# A minibinder against a DUF1349 domain

The target is a DUF1349 domain-containing protein from Spirochaetales. Its binding site is a stretch of β-sheet and neighbouring loops, presenting both polar and nonpolar side chains.

Target sequence: MKKVTMKDFRWLGKPQHWEKTYKDLSLTVEGNLCLPEGPLLLAVSDEDFTLTVQTTTAPKGGYCGVCLYHTERTYTAVGRSKAGLCVETSINSYKTTADIPIPTDEENIRWHLERRANEVRIGYSEPLTAEVQWICSTSLPGMKDAISFGAFFTNHTNTPFNAKMHSLRYVKNEVVVSEPLV

Starting binder, a 72-residue minibinder: GDDEKIKLLEKKVYKIKDDDGDDILIIEYVYLIKIDGNNYYYLEILLIFKKNDDDDDYKYIFKQRIVYKIKN

In silico complex, binder last:
Amino acid sequence: MKKVTMKDFRWLGKPQHWEKTYKDLSLTVEGNLCLPEGPLLLAVSDEDFTLTVQTTTAPKGGYCGVCLYHTERTYTAVGRSKAGLCVETSINSYKTTADIPIPTDEENIRWHLERRANEVRIGYSEPLTAEVQWICSTSLPGMKDAISFGAFFTNHTNTPFNAKMHSLRYVKNEVVVSEPLV
Amino acid sequence: GDDEKIKLLEKKVYKIKDDDGDDILIIEYVYLIKIDGNNYYYLEILLIFKKNDDDDDYKYIFKQRIVYKIKN
């Protein structure tokens, strides 16, 4: 069974300093970087799936997380920001944001991105719990096509910081006819 | 415990043009939903519709929900 791994992800807006291995990424996030320019590390899939990945970033002025990226004008991003979490959405270049206060100061956040048919939901969990806090769901009509998804790393300050992406897990989901096996 | 209260906090409607000149209708809702005692959810809903040149009807193209729990 084919798995999506780090090798299946491609840069958009490639950073100057980065290292990618089978499951891990380290990079320097330069100052004054915003969406949609990136950096983004994206894979493509037409399956139902669950992606789990952790990001570790410096907290102030950064905006890093996971996204659906259709084009530079149309994307949904959910990331760690100064205020907690932020959902940034662009549809044909019309951009909106929603700031979400969360009680964690953790630099390391575990992201969950789950596709089922034409709906994708994005949530997070803390390292010590299994419970997922689902915070965003997005539905696109006629979405039988492949979607582009992955991580993004932006920085609204002048000061570069180091970031990591690790513990990548991709699970293709099949029709569930009974209780979860694992 | 079982008293559920949904309150519409905000509705915004925008009309814009995309790069091809098609009309885009954007509707944003914000709800406050009481779960129990001091526990609430904010629910934000974004709906986007597009009207093509050859069609008088707006066609649904995007829906997004954002939900998060808050405490009183």

All structures and outcomes here are computational estimates, and none has been measured. Each mutant is made from, and compared with, the best design so far, called the parent sequence.

## The fourth strand and its neighbours

Versus the parent sequence, Q64T+I66F+V67M is predicted to bind far worse. In the parent, binder Q64 hydrogen-bonds to target T76, T89 and T138, I66 rests against target V87 and I100, and V67 pairs its backbone with target I135. The mutant has no reliable pose. Threonine may be too short or phenylalanine too bulky, but the effects cannot be separated.

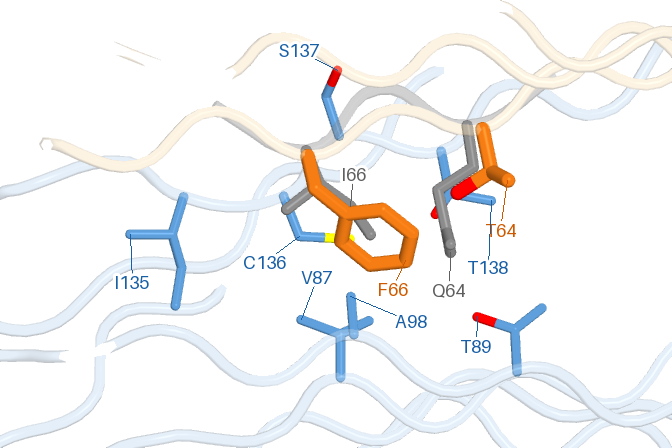
Q64T and I66F laid onto the parent's pose near target V87, T89 and T138, with old side chains gray, new ones orange and target residues blue. These views use one predicted model apiece and draw its polar contacts as dashes; only those that persist from model to model count as bonds in the text.

Following Y14M+E44Y+Y68L, the modelled complex is less stable. Binder Y14 lies against target Y94 in the parent, Y68 covers target I100 and P101, and E44 grazes target A98. Losing two aromatic rings plausibly weakens the packing, though the mutant's placement is too uncertain to tell.

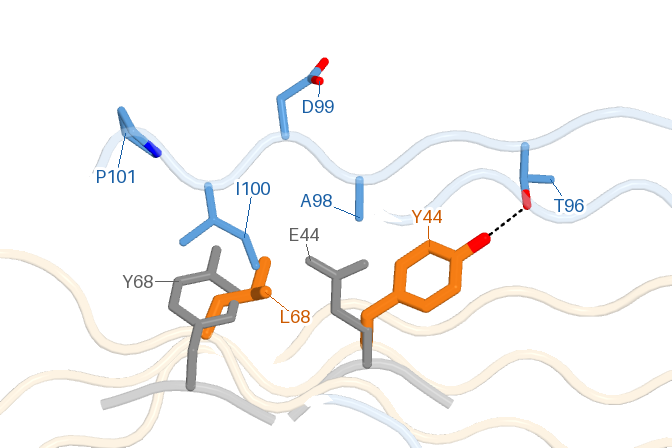
Y68L and E44Y beside target T96, A98, I100 and P101.

With E44K, binding is expected to increase. The lysine reaches the target to hydrogen-bond with T96 and the backbone of T97, suggesting that a long donor suits this polar patch. Binder E28 also gains a bond to target T96 and I66 packs more widely, although binder R65 loses its salt bridge to target E119. E44K enters the parent sequence.

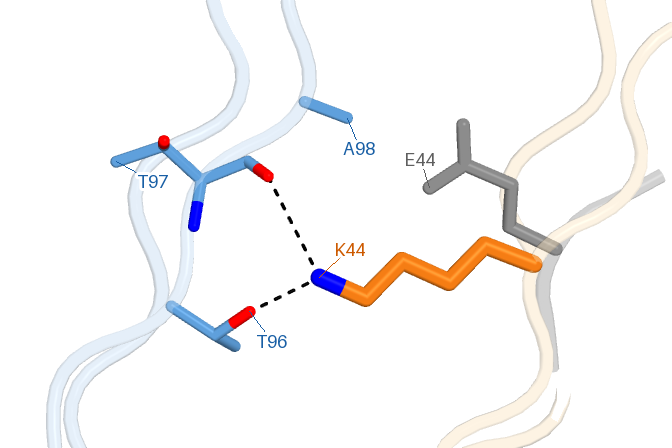
E44K beside target T96, T97 and A98.

I16F+K44E+Y60L is predicted to bind about as well as the parent. Binder F16 packs against target Y94, which isoleucine only brushes, while E44 gives up the lysine's hydrogen bonds and L60 loses the tyrosine's bond to target S139. Added packing may offset the polar losses. The parent is retained.

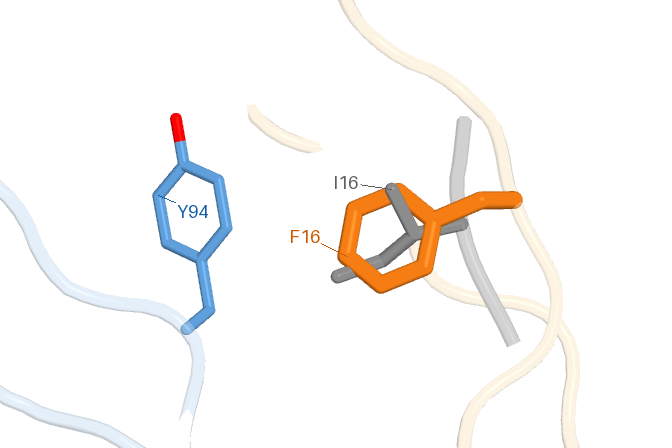
I16F near target Y94, with the old binder laid onto the new pose.

Following K44P, the computed complex is far less stable, and no dependable pose emerges. Proline cannot make the lysine's bonds to target T96 and T97, but neither does glutamate, which is tolerated in the preceding mutant. The likelier cause is that proline, with its constrained ring and no backbone NH, distorts the binder's third strand.

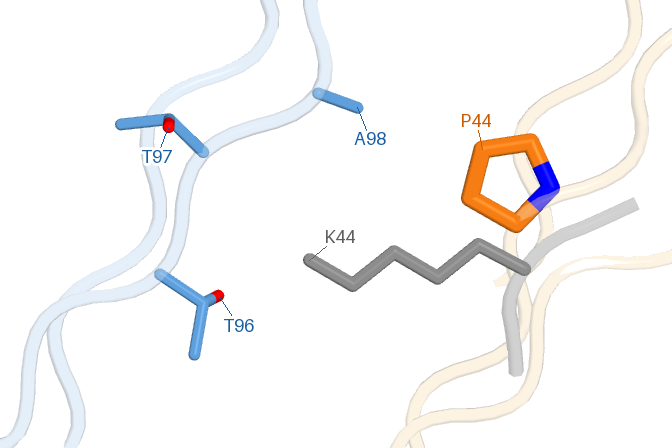
K44P beside target T96, T97 and A98.

For E28F+K44L+Q64H, expected binding falls sharply. All three original side chains make hydrogen bonds: binder E28 to target Y94 and T96, K44 to target T96 and T97, and Q64 to target T76, T89 and T138. Disturbing so much of this network may explain why the mutant cannot be placed with confidence.

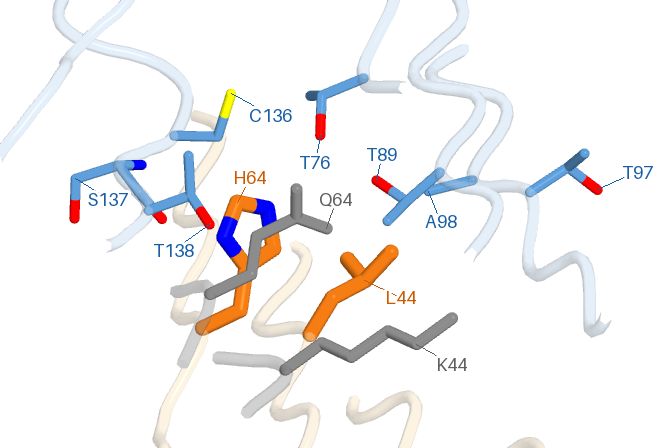
Q64H and K44L among target T76, T89, T97 and T138.

Versus the parent sequence, Y60L+K63P binds about equally well in the prediction and is not carried forward. Binder L60 again loses the bond to target S139. P63 gives up the lysine's backbone pairing with S139, but packs against that residue and makes a backbone hydrogen bond to target T138. This end of the paired strand seems able to adjust.

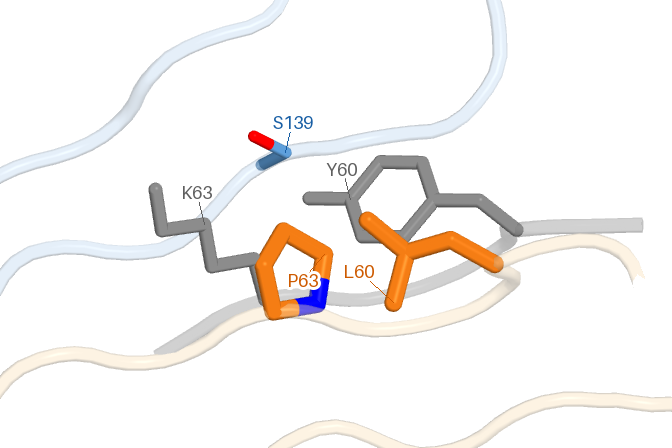
K63P and Y60L near target S139.

## Around target Y94 and the adjoining loops

Following E28H, the modelled complex is more stable. Like glutamate, binder H28 hydrogen-bonds to target Y94 and packs against it, but at target T96 it exchanges a hydrogen bond for packing. A polar ring may cover this surface better than a carboxylate does. Binder K44 loses both its hydrogen bonds, so these appear dispensable. E28H joins the parent sequence.

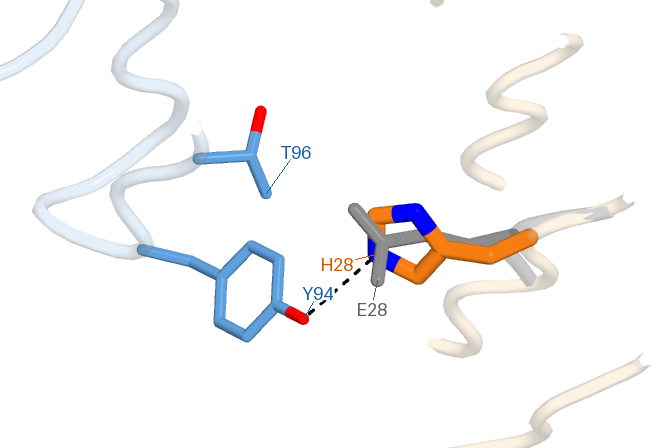
E28H beside target Y94 and T96.

With I26V+R65K+V67I, binding is expected to rise. Each position keeps its role: binder V26 touches target Y94, while K65 and I67 pair their backbones with target S137 and I135. The gains lie elsewhere, as binder I16 packs against target Y94 and binder D18 and D19 hydrogen-bond to target N92 and S93, respectively. These conservative mutations may let the binder settle more closely, and all three are kept.

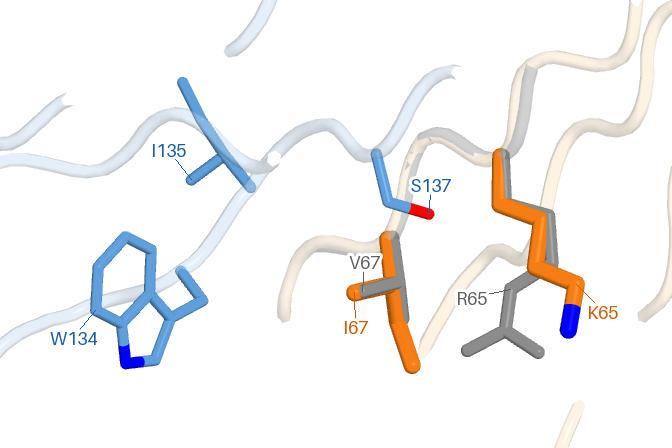
R65K and V67I alongside target W134, I135 and S137.

D19H+H28Y is predicted to bind worse than the parent. Binder H19 still touches target R73 but lacks the aspartate's salt bridge to it and hydrogen bond to target S93. Binder D20 also loses its salt bridge to R73, and Y28 makes no lasting contact where histidine meets target Y94 and T96. Either region could account for the decline.

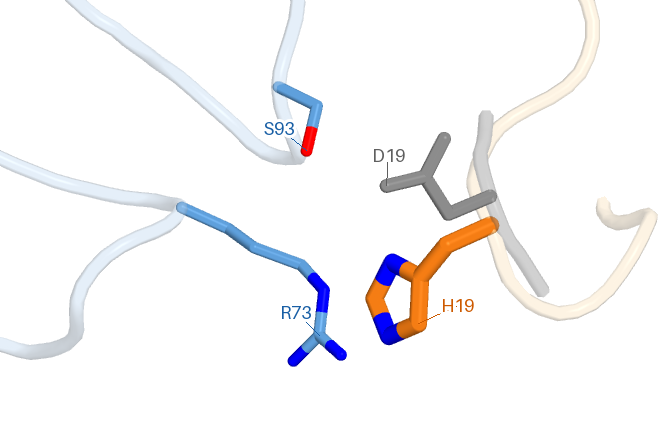
D19H beside target R73 and S93.

Following D19E+Q64H+I66V, the computed complex is much less stable and its pose is unreliable. Binder E19 keeps the charge that pairs with target R73. However, H64 replaces a flexible amide bonded to target T89 with a ring, and V66 shortens the side chain against target V87, I100 and C136. These two are the likelier causes, though neither is isolated.

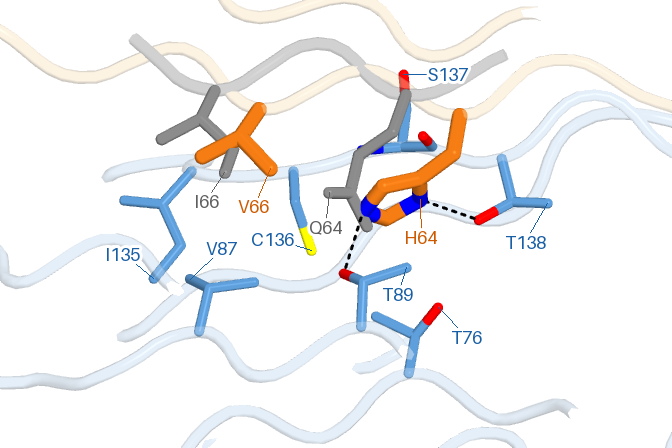
Q64H and I66V facing target V87, T89 and C136.

With I16V+D19G, expected binding increases. Binder V16 still packs against target Y94. G19 surrenders the aspartate's contacts with target R73 and S93 but forms a backbone-to-backbone hydrogen bond with target N92, perhaps because glycine lets the loop turn more freely. Binder I24 now meets Y94, while H28 loses contact with it. The pair is carried forward, with the credit undivided.

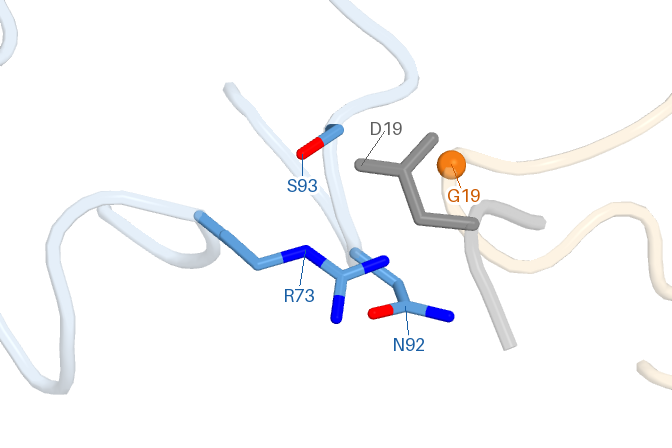
D19G near target R73, N92 and S93.

## Across the interface and its periphery

Versus the parent sequence, K34I is predicted to bind equally well, or nearly so. At this position on the binder's second strand, neither side chain holds a contact with the target, which probably explains the indifference to charge. The lysine stays.

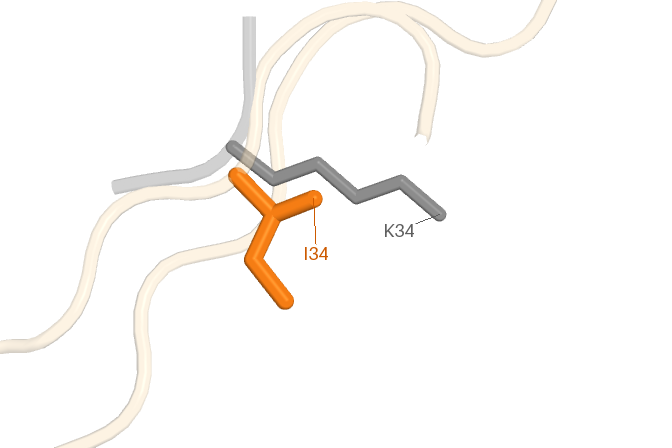
K34I, with no target residue close enough to be drawn.

Following I66A, the modelled complex is far less stable. Binder I66 packs against target V87 and I100, whereas alanine loses both and only skims target I135 and C136. Binder Y60 also leaves target P141, and a hydrogen bond from binder Q64 to target T76 does not compensate. This single mutation suggests that the hydrophobic patch needs a side chain large enough to fill it.

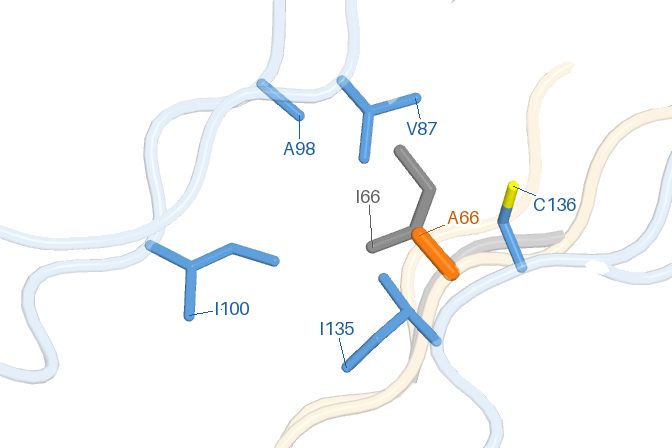
I66A facing target V87, I100, I135 and C136.

With D57E, binding is expected to stay about level. Neither acid in this binder loop engages the target steadily. Binder I66 gains contact with target C136, without evident benefit, and the parent is unchanged.

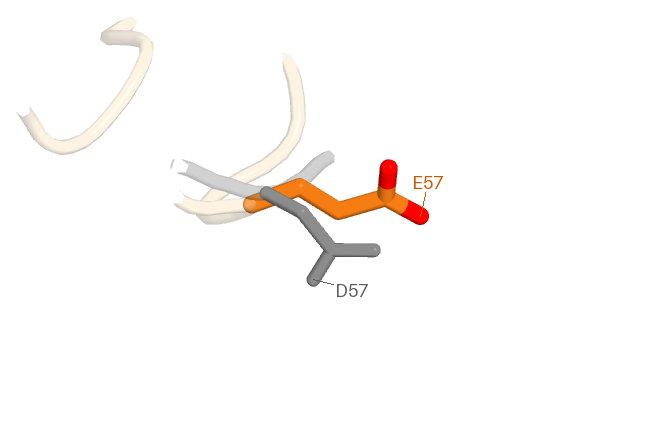
D57E, with no target residue near enough to appear.

D20N+Y68A is predicted to bind worse than the parent. Binder N20 reduces a salt bridge with target R73 to a hydrogen bond. A68 still touches target I100 but no longer reaches P101, and binder Y60 loses target P141. Both the lost charge and the lost ring could contribute.

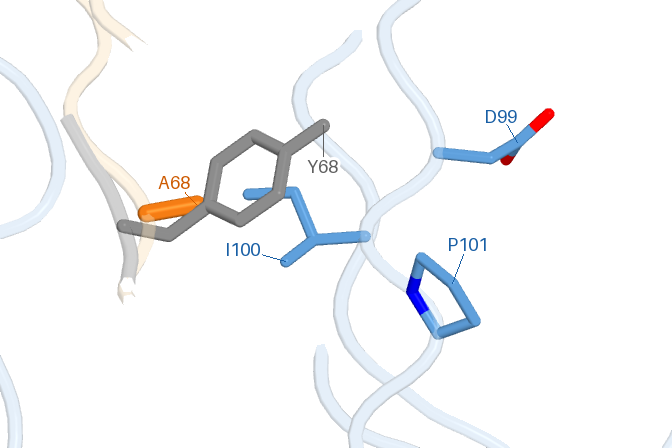
Y68A beside target D99, I100 and P101.

Following G19R, the computed complex is less stable. The binder loop loses its backbone bond to target N92 and places a positive charge near target R73, while binder I24 loses contact with target Y94. Repulsion and reduced loop flexibility are both plausible causes, and glycine is retained.

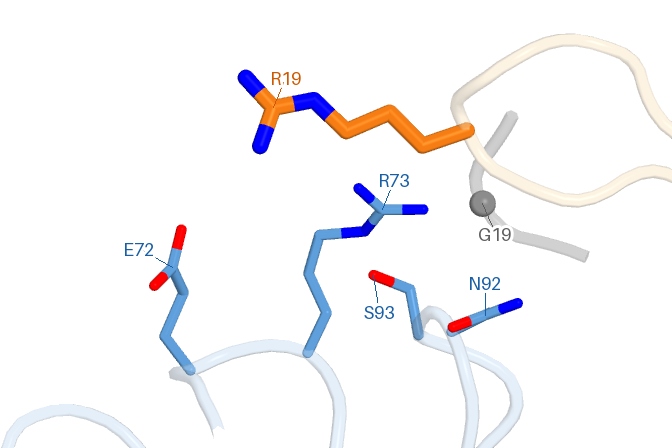
G19R near target E72, R73, N92 and S93.

## What the target wants from a binder

The best design carries I16V+D19G+I26V+E28H+E44K+R65K+V67I. It is predicted to bind far better than the starting binder, and its interface is modelled with confidence.

Final sequence: GDDEKIKLLEKKVYKVKDGDGDDILVIHYVYLIKIDGNNYYYLKILLIFKKNDDDDDYKYIFKQKIIYKIKN

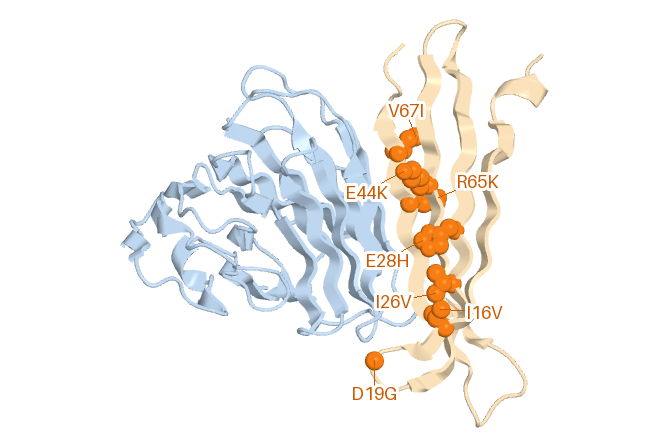
The final complex, with the target pale blue, the binder pale orange and side chains that differ from the start as orange spheres.

The predictions favor a binder that extends the target's sheet, pairing the backbones of binder positions 63, 65 and 67 with target S139, S137 and I135. The intervening side chains pack onto the target. Binder I66, against target V87 and I100, has the clearest support. Binder Q64 supplies an amide for target T89, and Y68 a ring for target I100 and P101. Every mutant altering either is predicted to bind less well, though always with other mutations present. Binder F62 and I48, never varied, cover target I91, and F62 also meets target T89, T138 and L140.

Around target Y94, the models favor compact aliphatic side chains at binder positions 16, 24 and 26, with histidine at 28 against target T96. They also favor glycine at binder position 19, bonded to target N92, and aspartate at 20, paired with target R73. Lysine at binder position 44 helps when introduced, although its contacts do not persist.

The predictions argue against alanine at binder position 66, proline at 44 and arginine at 19, close to target R73. The conservative or surface mutations tried at binder positions 57 and 34, away from the target, make little computed difference.